Our target was prefoldin subunit 4 from Lophotrochozoa, part of a chaperone that delivers unfolded proteins for folding. The site was largely helical, with nonpolar and charged side chains lying beside a stretch of loop.

Here is the target sequence: MAATMKNSDTDTQVTYQDQQKINKFARNNARLQDLRDEEENKKKELQNLEDAADEILMLEDGDDSIPYPLFIRSFSIGEVFVSLNAESTGEMLEKAKLRVQEEMKEIDSQCEVHKQILQDLKVELYAKFGNNINLEADDDS

And here is the starting design, a 70-residue minibinder: MSDEEIARELRAAAEALLRRLEEKARRGEASEGDLEIIRILRKYLNAPEPPTAEQGLRVMAEIIRIARRQ

Folding the sequences together gives this model.
Amino acid sequence: MAATMKNSDTDTQVTYQDQQKINKFARNNARLQDLRDEEENKKKELQNLEDAADEILMLEDGDDSIPYPLFIRSFSIGEVFVSLNAESTGEMLEKAKLRVQEEMKEIDSQCEVHKQILQDLKVELYAKFGNNINLEADDDS
Amino acid sequence: MSDEEIARELRAAAEALLRRLEEKARRGEASEGDLEIIRILRKYLNAPEPPTAEQGLRVMAEIIRIARRQ
């Protein structure tokens, strides 16, 4: 639980609206963690696409029928091989990289929305409850 | 090659790879990585709409990453 009330030996009352803010904090914090996990997965995907594109650049010959070493080694789990045109595959890998980068930008935008909500709630809840509330948020990018 | 031709080649490769990994799994020889690749391939091949070439390349890149960890 990202937001918990501590020992209640003060006179400060938790209203229904306060409880809703506490619940909203917990929901937004959980969503932010999910987005960060998704972003990490996208970074790995982008790196692998960049590696694949770099291997295509290492092919200096103009033979359009030469299989890509990356795809051959990776598809040779068993005896599966893919024979692809070098130019077309390179263009498609660049499109794939751009799509992943767009998705990462969307994830970053959603993260910023949730971070702002968490920061605003943090200010409000600490202002009212001080030492009597514990807020756990990963607010450092 | 057109995008459609790339998509067909990737789908054919995915089908062949899935058959081999399923045989490996039936023999009790599939690693955790192999089982994860099987799940990814099934999702890709059973998608309600045919995946684009771009989507296919992203799937294959993910499979490559998993295979490298084995």
């Amino acid at each position: 639980m990202a937001a918990t009330m501590k020992n209640s030996d003060t006179d400060t009352q938790v209203t229904y609206q306060d409880q809703q803010k506490i619940n909203k904090f917990a929901r937004n914090n959980a969503r932010l963690q999910d987005l960060r996990d998704e972003e990490e997965n996208k970074k790995k995907e982008l790196q692998n696409l960049e590696d694949a594109a770099d291997e295509i650049l290492m092919l200096e010959d103009g033979d359009d029928s030469i299989p890509y070493p990356l795809f051959i080694r990776s598809f040779s789990i068993g005896e599966v091989f893919v024979s692809l045109n070098a130019e077309s595959t390179g263009e498609m890998l660049e499109k794939a990289k751009l799509r992943v980068q767009e998705e990462m930008k969307e994830i970053d935008s959603q993260c910023e929305v949730h971070k702002q909500i968490l920061q605003d709630l943090k200010v409000e809840l600490y202002a009212k409850f001080g030492n009597n509330i514990n807020l756990e948020a990963d607010d450092d990018s | 090659m057109s995008d459609e031709e790339i998509a067909r080649e990737l789908r054919a490769a995915a089908e062949a790879l899935l058959r081999r990994l399923e045989e490996k799994a039936r023999r009790g020889e599939a690693s955790e990585g192999d089982l994860e690749i099987i799940r990814i391939l099934r999702k890709y091949l059973n998608a309600p709409e045919p995946p684009t070439a771009e989507q296919g390349l992203r799937v294959m890149a993910e499979i490559i990453r998993i295979a490298r960890r084995q």

Every structure and outcome I describe was computed, and none was measured. Each variant was made from the running best, initially the starting design, which could not be placed reliably on the target.

## Variant 1

With M1Y, A61Q and I64H, the binder was predicted to bind less strongly. These mutations put an aromatic ring at its N-terminus and two polar side chains in helix 3. Neither design had a trustworthy placement, so contacts could not explain the loss.

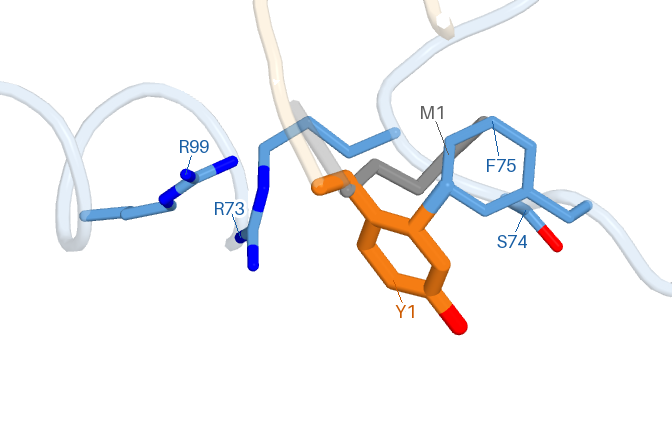
M1Y near target Arg73, Phe75 and Arg99, with the old binder laid onto the new pose, the old side chain gray, the new orange and target residues blue. The close-ups each come from a single predicted structure, whose polar contacts are dashed; a bond that most other predictions lack is treated as absent in the text.

## Variant 2

E9F and R65M rendered the binder less potent in the prediction. Both traded charge for hydrophobic surface, in helices 1 and 3 respectively, and the binding arrangement remained uncertain.

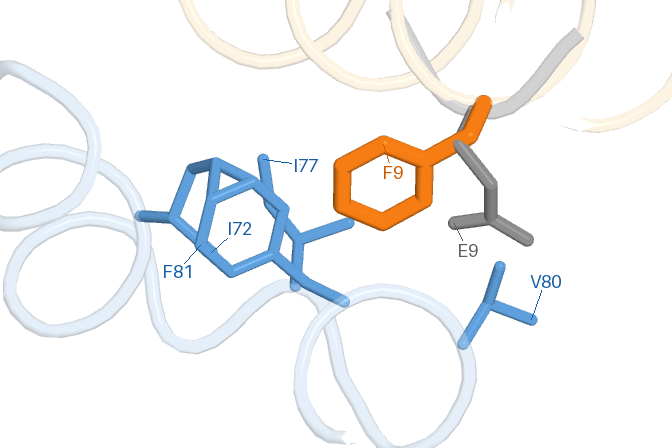
E9F near target Ile72, Ile77, Val80 and Phe81, with the old binder laid onto the new pose.

## Variant 3

Under R65K, the modelled interface became weaker. Lysine preserved the positive charge in helix 3, but without a dependable pose I cannot say what was lost.

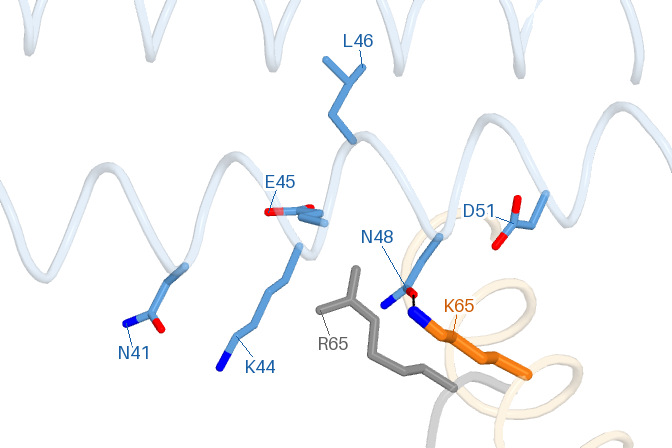
R65K near target Glu45, Asn48 and Asp51.

## Variant 4

Here's my read on I64M: a large gain in predicted affinity. The binder now took up a definite position, with its Met64, in helix 3, against target Ala52, Glu55 and Ile77. Methionine's longer, unbranched chain probably reached a surface that isoleucine fitted poorly. This became the running best.

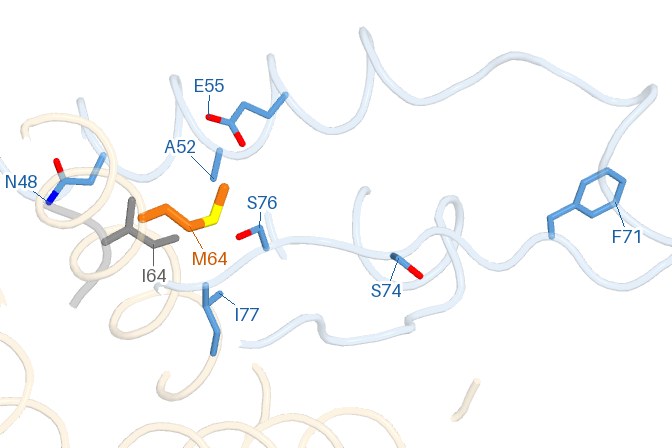
I64M among target Ala52, Glu55, Phe71 and Ile77.

## Variant 5

Where I63M and R65A were made, computed affinity climbed. In helix 3, position 63 gave up its contact with target Ile77, while Ala65 stayed against target Asn48 without arginine's hydrogen bond. Those losses did not explain the gain, and neither mutation was tested alone. Both were carried forward.

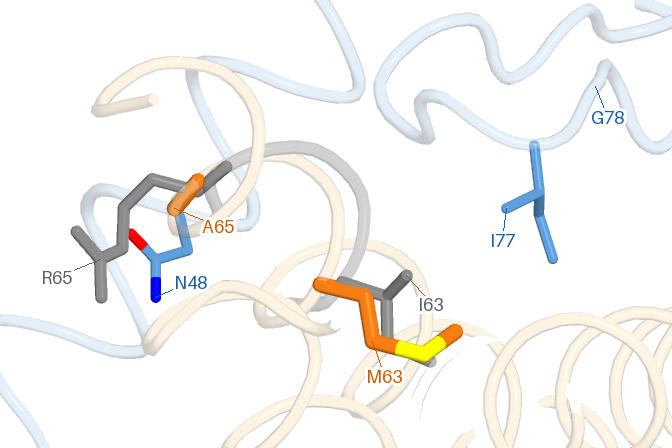
R65A and I63M with target Asn48, Ile77 and Gly78.

## Variant 6

In the L10F, I37V and R58Q variant, predicted recognition was far poorer. The binder's Phe10 pressed more fully on target Val82 and Leu84, and its Val37 met Phe75. However, Arg58 in helix 3 had formed salt bridges with target Glu45 and Glu103, whereas glutamine only grazed that region. The binder's N-terminal contacts with Asn85 and Ser88 also went, so several changes may have contributed.

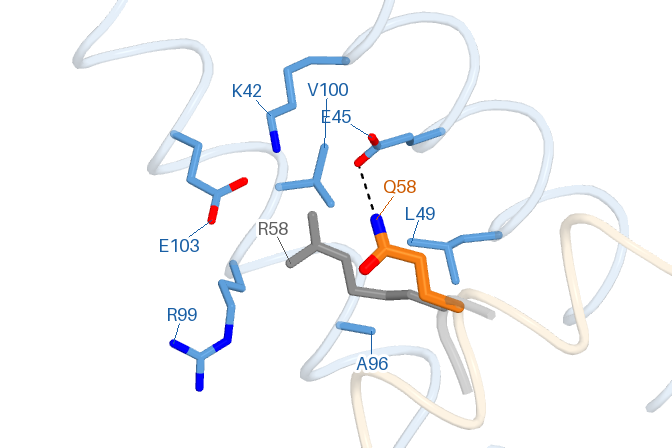
R58Q among target Glu45, Leu49, Val100 and Glu103.

## Variant 7

With A13G, L57I and R58L, the binder was expected to bind about as strongly, so the running best stood. Its Gly13 only brushed target Val82, and position 57 lost Thr89. Leu58 gave up the salt bridges but rested against target Glu45 and Leu49. That packing, plus new contacts including a bridge from binder Asp3 to target Lys95, may have compensated.

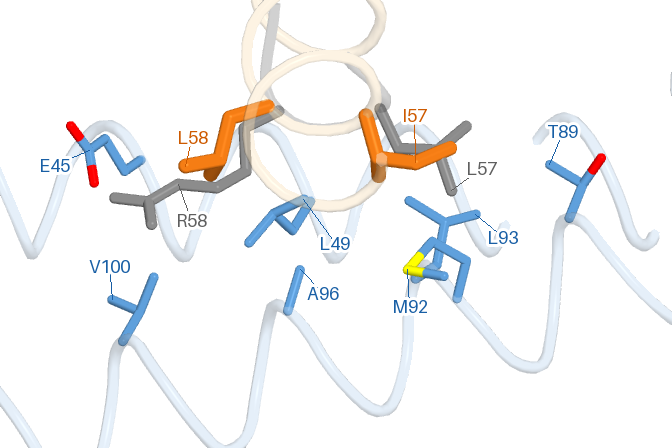
R58L and L57I with target Glu45, Leu49, Met92 and Leu93.

## Variant 8

E54K and M64I rendered the binder far less potent by prediction, and it lost its settled pose. In helix 3, Glu54 had paired with target Arg99, which lysine would likely repel. Restoring isoleucine at position 64 also undid the earlier large gain, so the charge reversal could not be judged separately.

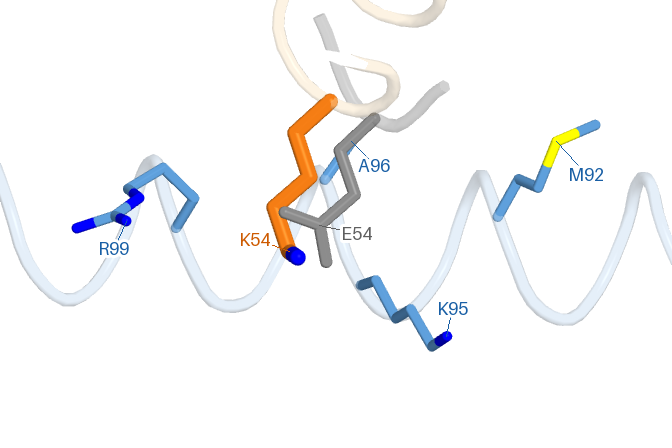
E54K near target Met92, Lys95 and Arg99.

## Variant 9

Under E9D, A13E and A61D, the computed interface became far weaker, with no reliable placement. The binder's Glu9 had lain against target Leu84, its Ala13 against Val82, and its Ala61 against Asn48 and Leu49. Forcing carboxylates into snug alanine sites plausibly cost both room and hydration.

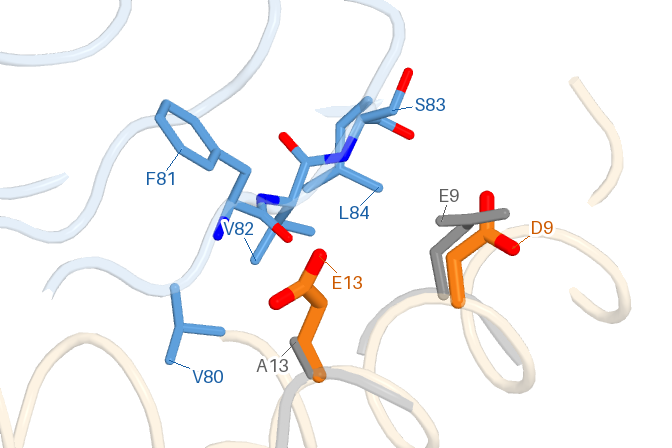
A13E and E9D near target Val82 and Leu84, with the variant laid onto the earlier pose.

## Variant 10

My read on R20M: probably no real difference in predicted affinity. In helix 1, methionine retained contact with target Val80 but lost arginine's hydrogen bond to the Glu79 backbone, suggesting that bond mattered little. The mutation was not kept.

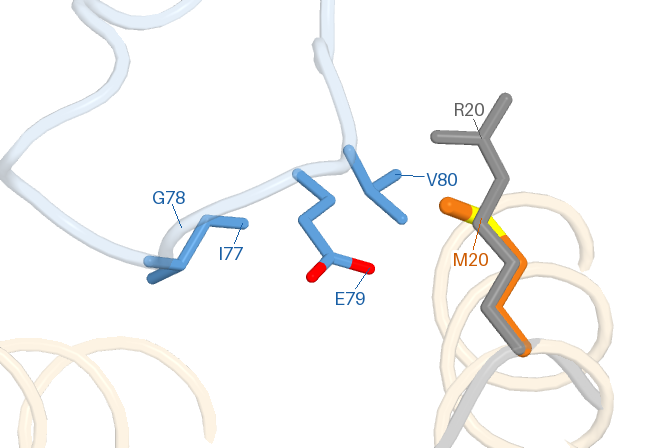
R20M beside target Glu79 and Val80.

## Variant 11

Where E54D and R68L were made, modelled affinity slipped. The binder's shorter Asp54 still bridged to target Arg99 but no longer touched Met92 or Lys95. Farther along helix 3, Leu68 could not replace arginine's salt bridges to target Asp51 and Glu55. The pose also shifted, and either mutation could have been responsible.

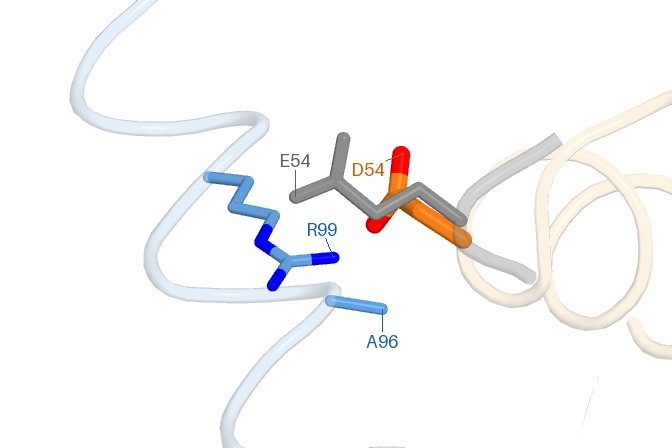
E54D near target Ala96 and Arg99, with the old binder laid onto the new pose.

## Variant 12

In the I6L, G56S and L57V variant, predicted recognition was better. In helix 1, Leu6 reached target Thr89 and Met92 as well as Ser88. In helix 3, the smaller Val57 released Thr89 while holding Met92 and Leu93, and Ser56 made no lasting contact. Binder Glu9 also gained a hydrogen bond to the target's Asn85 backbone. Perhaps the two helices now shared this surface more comfortably. All three mutations entered the running best.

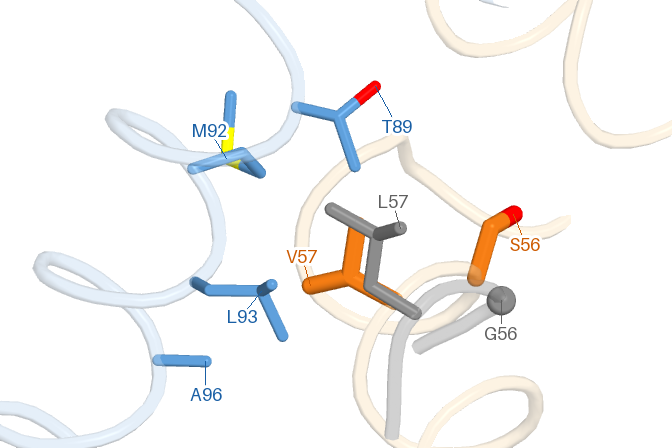
L57V and G56S with target Thr89, Met92 and Leu93.

## Variant 13

With M1R, the binder was predicted to bind about as strongly. Its N-terminal methionine had rested on target Asn85 and Ser88, which arginine merely skimmed. That packing seemed to contribute little, and Met1 stayed.

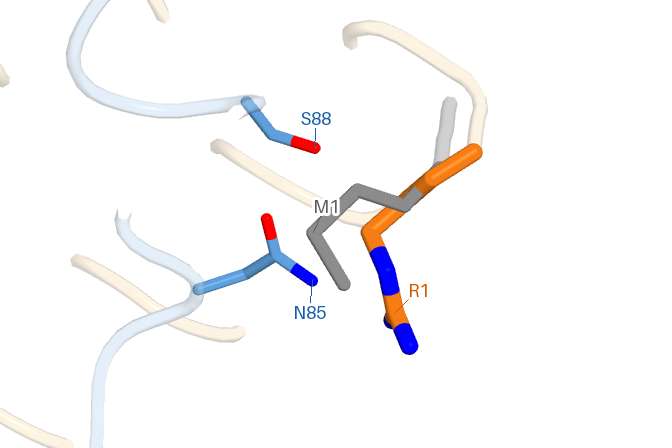
M1R beside target Asn85 and Ser88.

## Variant 14

R20W left the binder's computed potency essentially unchanged. The large ring touched target Glu79 in addition to Val80, but extra contact with this loop brought no evident benefit, so Arg20 remained in the binder.

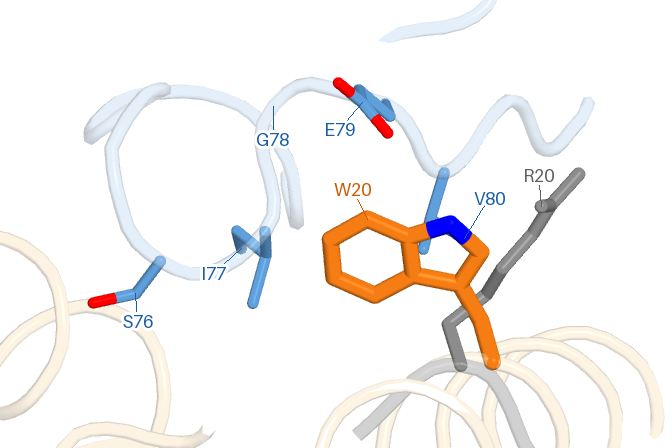
R20W beside target Ile77, Glu79 and Val80.

## Variant 15

Under R58E, M60F and A67R, all in helix 3, the predicted interface became far weaker. Glu58 gained a bridge to target Arg99 but lost arginine's two and faced the like charge of Glu45. Position 60 left target Phe71, Thr89 and Leu93 for Ile77 and Val82, while position 67 left Phe75 for Ile77 and Gly78. Both charge matching and packing may have suffered.

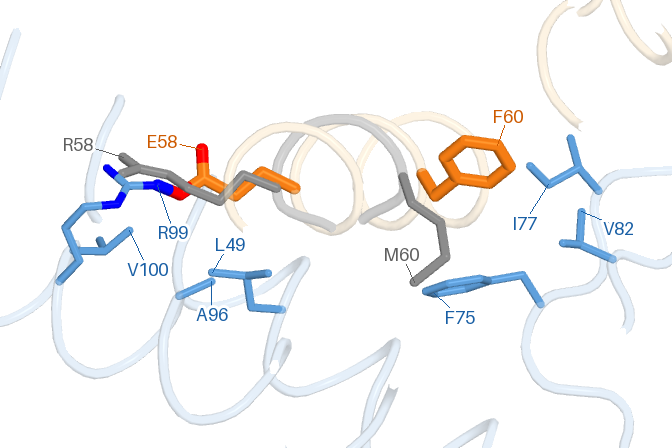
R58E and M60F with target Leu49, Ile77, Val82 and Arg99.

## Variant 16

Here's my read on R58E alone: a loss in predicted affinity. Again, a bridge to target Arg99 apparently failed to offset the lost bridges to Glu45 and Glu103 and repulsion from Glu45. The drop was smaller than in the previous variant, suggesting that M60F, A67R or both had added harm.

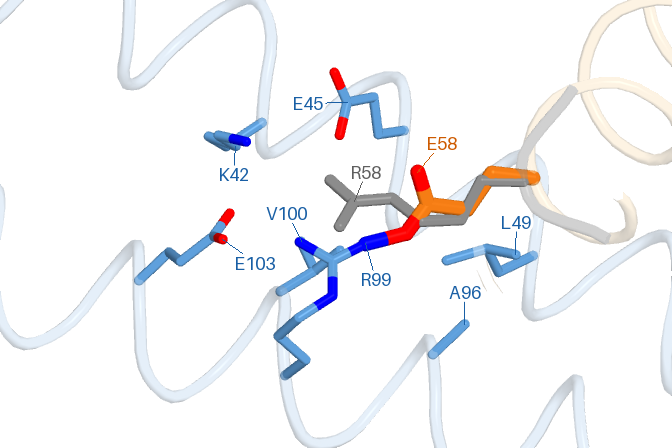
R58E among target Lys42, Glu45, Arg99 and Glu103.

## Variant 17

Where D34M was made, computed affinity was roughly preserved. The aspartate in helix 2 had no consistent partner on the target, whereas methionine reached Phe75. Meanwhile binder Glu9 lost its hydrogen bond and Met60 lost target Thr89, perhaps cancelling any benefit. The running best was unchanged.

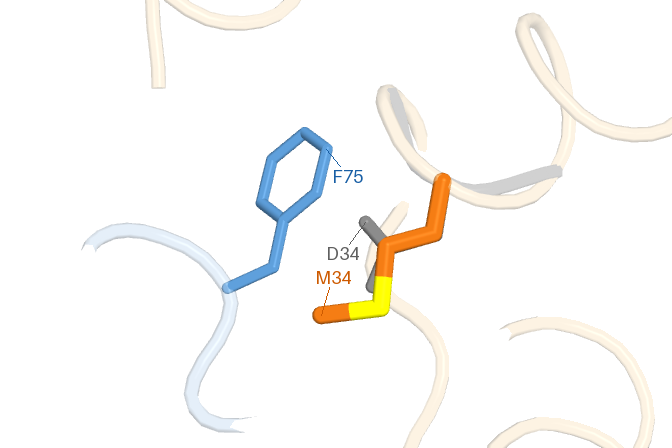
D34M beside target Phe75.

## Variant 18

In the A12P, E36R and Q55E variant, modelled recognition was poorer. None of these binder positions held onto the target before or after, so the effect was presumably indirect. Proline may have disturbed helix 1, and binder Glu54, now beside another acid, lost its bridge to target Arg99.

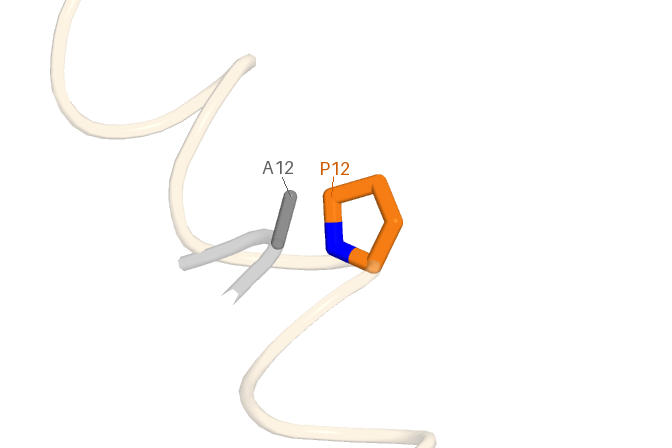
A12P, with no target residue close enough to be drawn.

## The overall best

Variant 12 ranked best, with predicted binding far better than the start. It carried I6L, G56S, L57V, I63M, I64M and R65A.

Here is its sequence: MSDEELARELRAAAEALLRRLEEKARRGEASEGDLEIIRILRKYLNAPEPPTAEQSVRVMAEMMAIARRQ

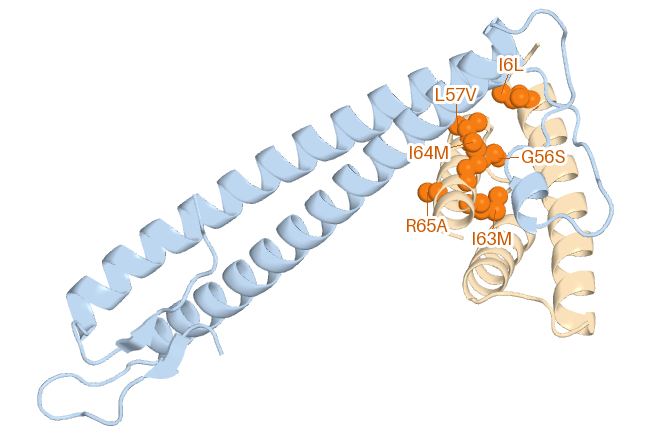
The final complex, with the target pale blue, the binder pale orange and side chains that differ from the start as orange spheres.

So what did this target want? The predictions favored an interface carried by the binder's helix 3. The clearest preference was for flexible methionine over isoleucine at position 64, against target Ala52, Glu55 and Phe71. Around it, the best design placed nonpolar Val57 and Met60 on target Leu93 and its neighbours, with small alanines at 61, 65 and 67. Helix 1 added Leu6, Leu10 and Ala13 along the target's stretch from Val82 to Met92. These supporting residues were tested only in combinations, so their individual value was less certain.

The predictions also favored matched charges: binder Glu54 opposite target Arg99, Arg68 opposite Asp51 and Glu55, and Arg58 opposite Glu45 and Glu103, although leucine at 58 was tolerated in one combination. They argued against glutamate at 58 and, more tentatively, against acids at 13 and 61, proline within helix 1, and added bulk at 60 or 67. The substitutions made singly at binder positions 1, 20 and 34 offered no predicted advantage, even when they added contact.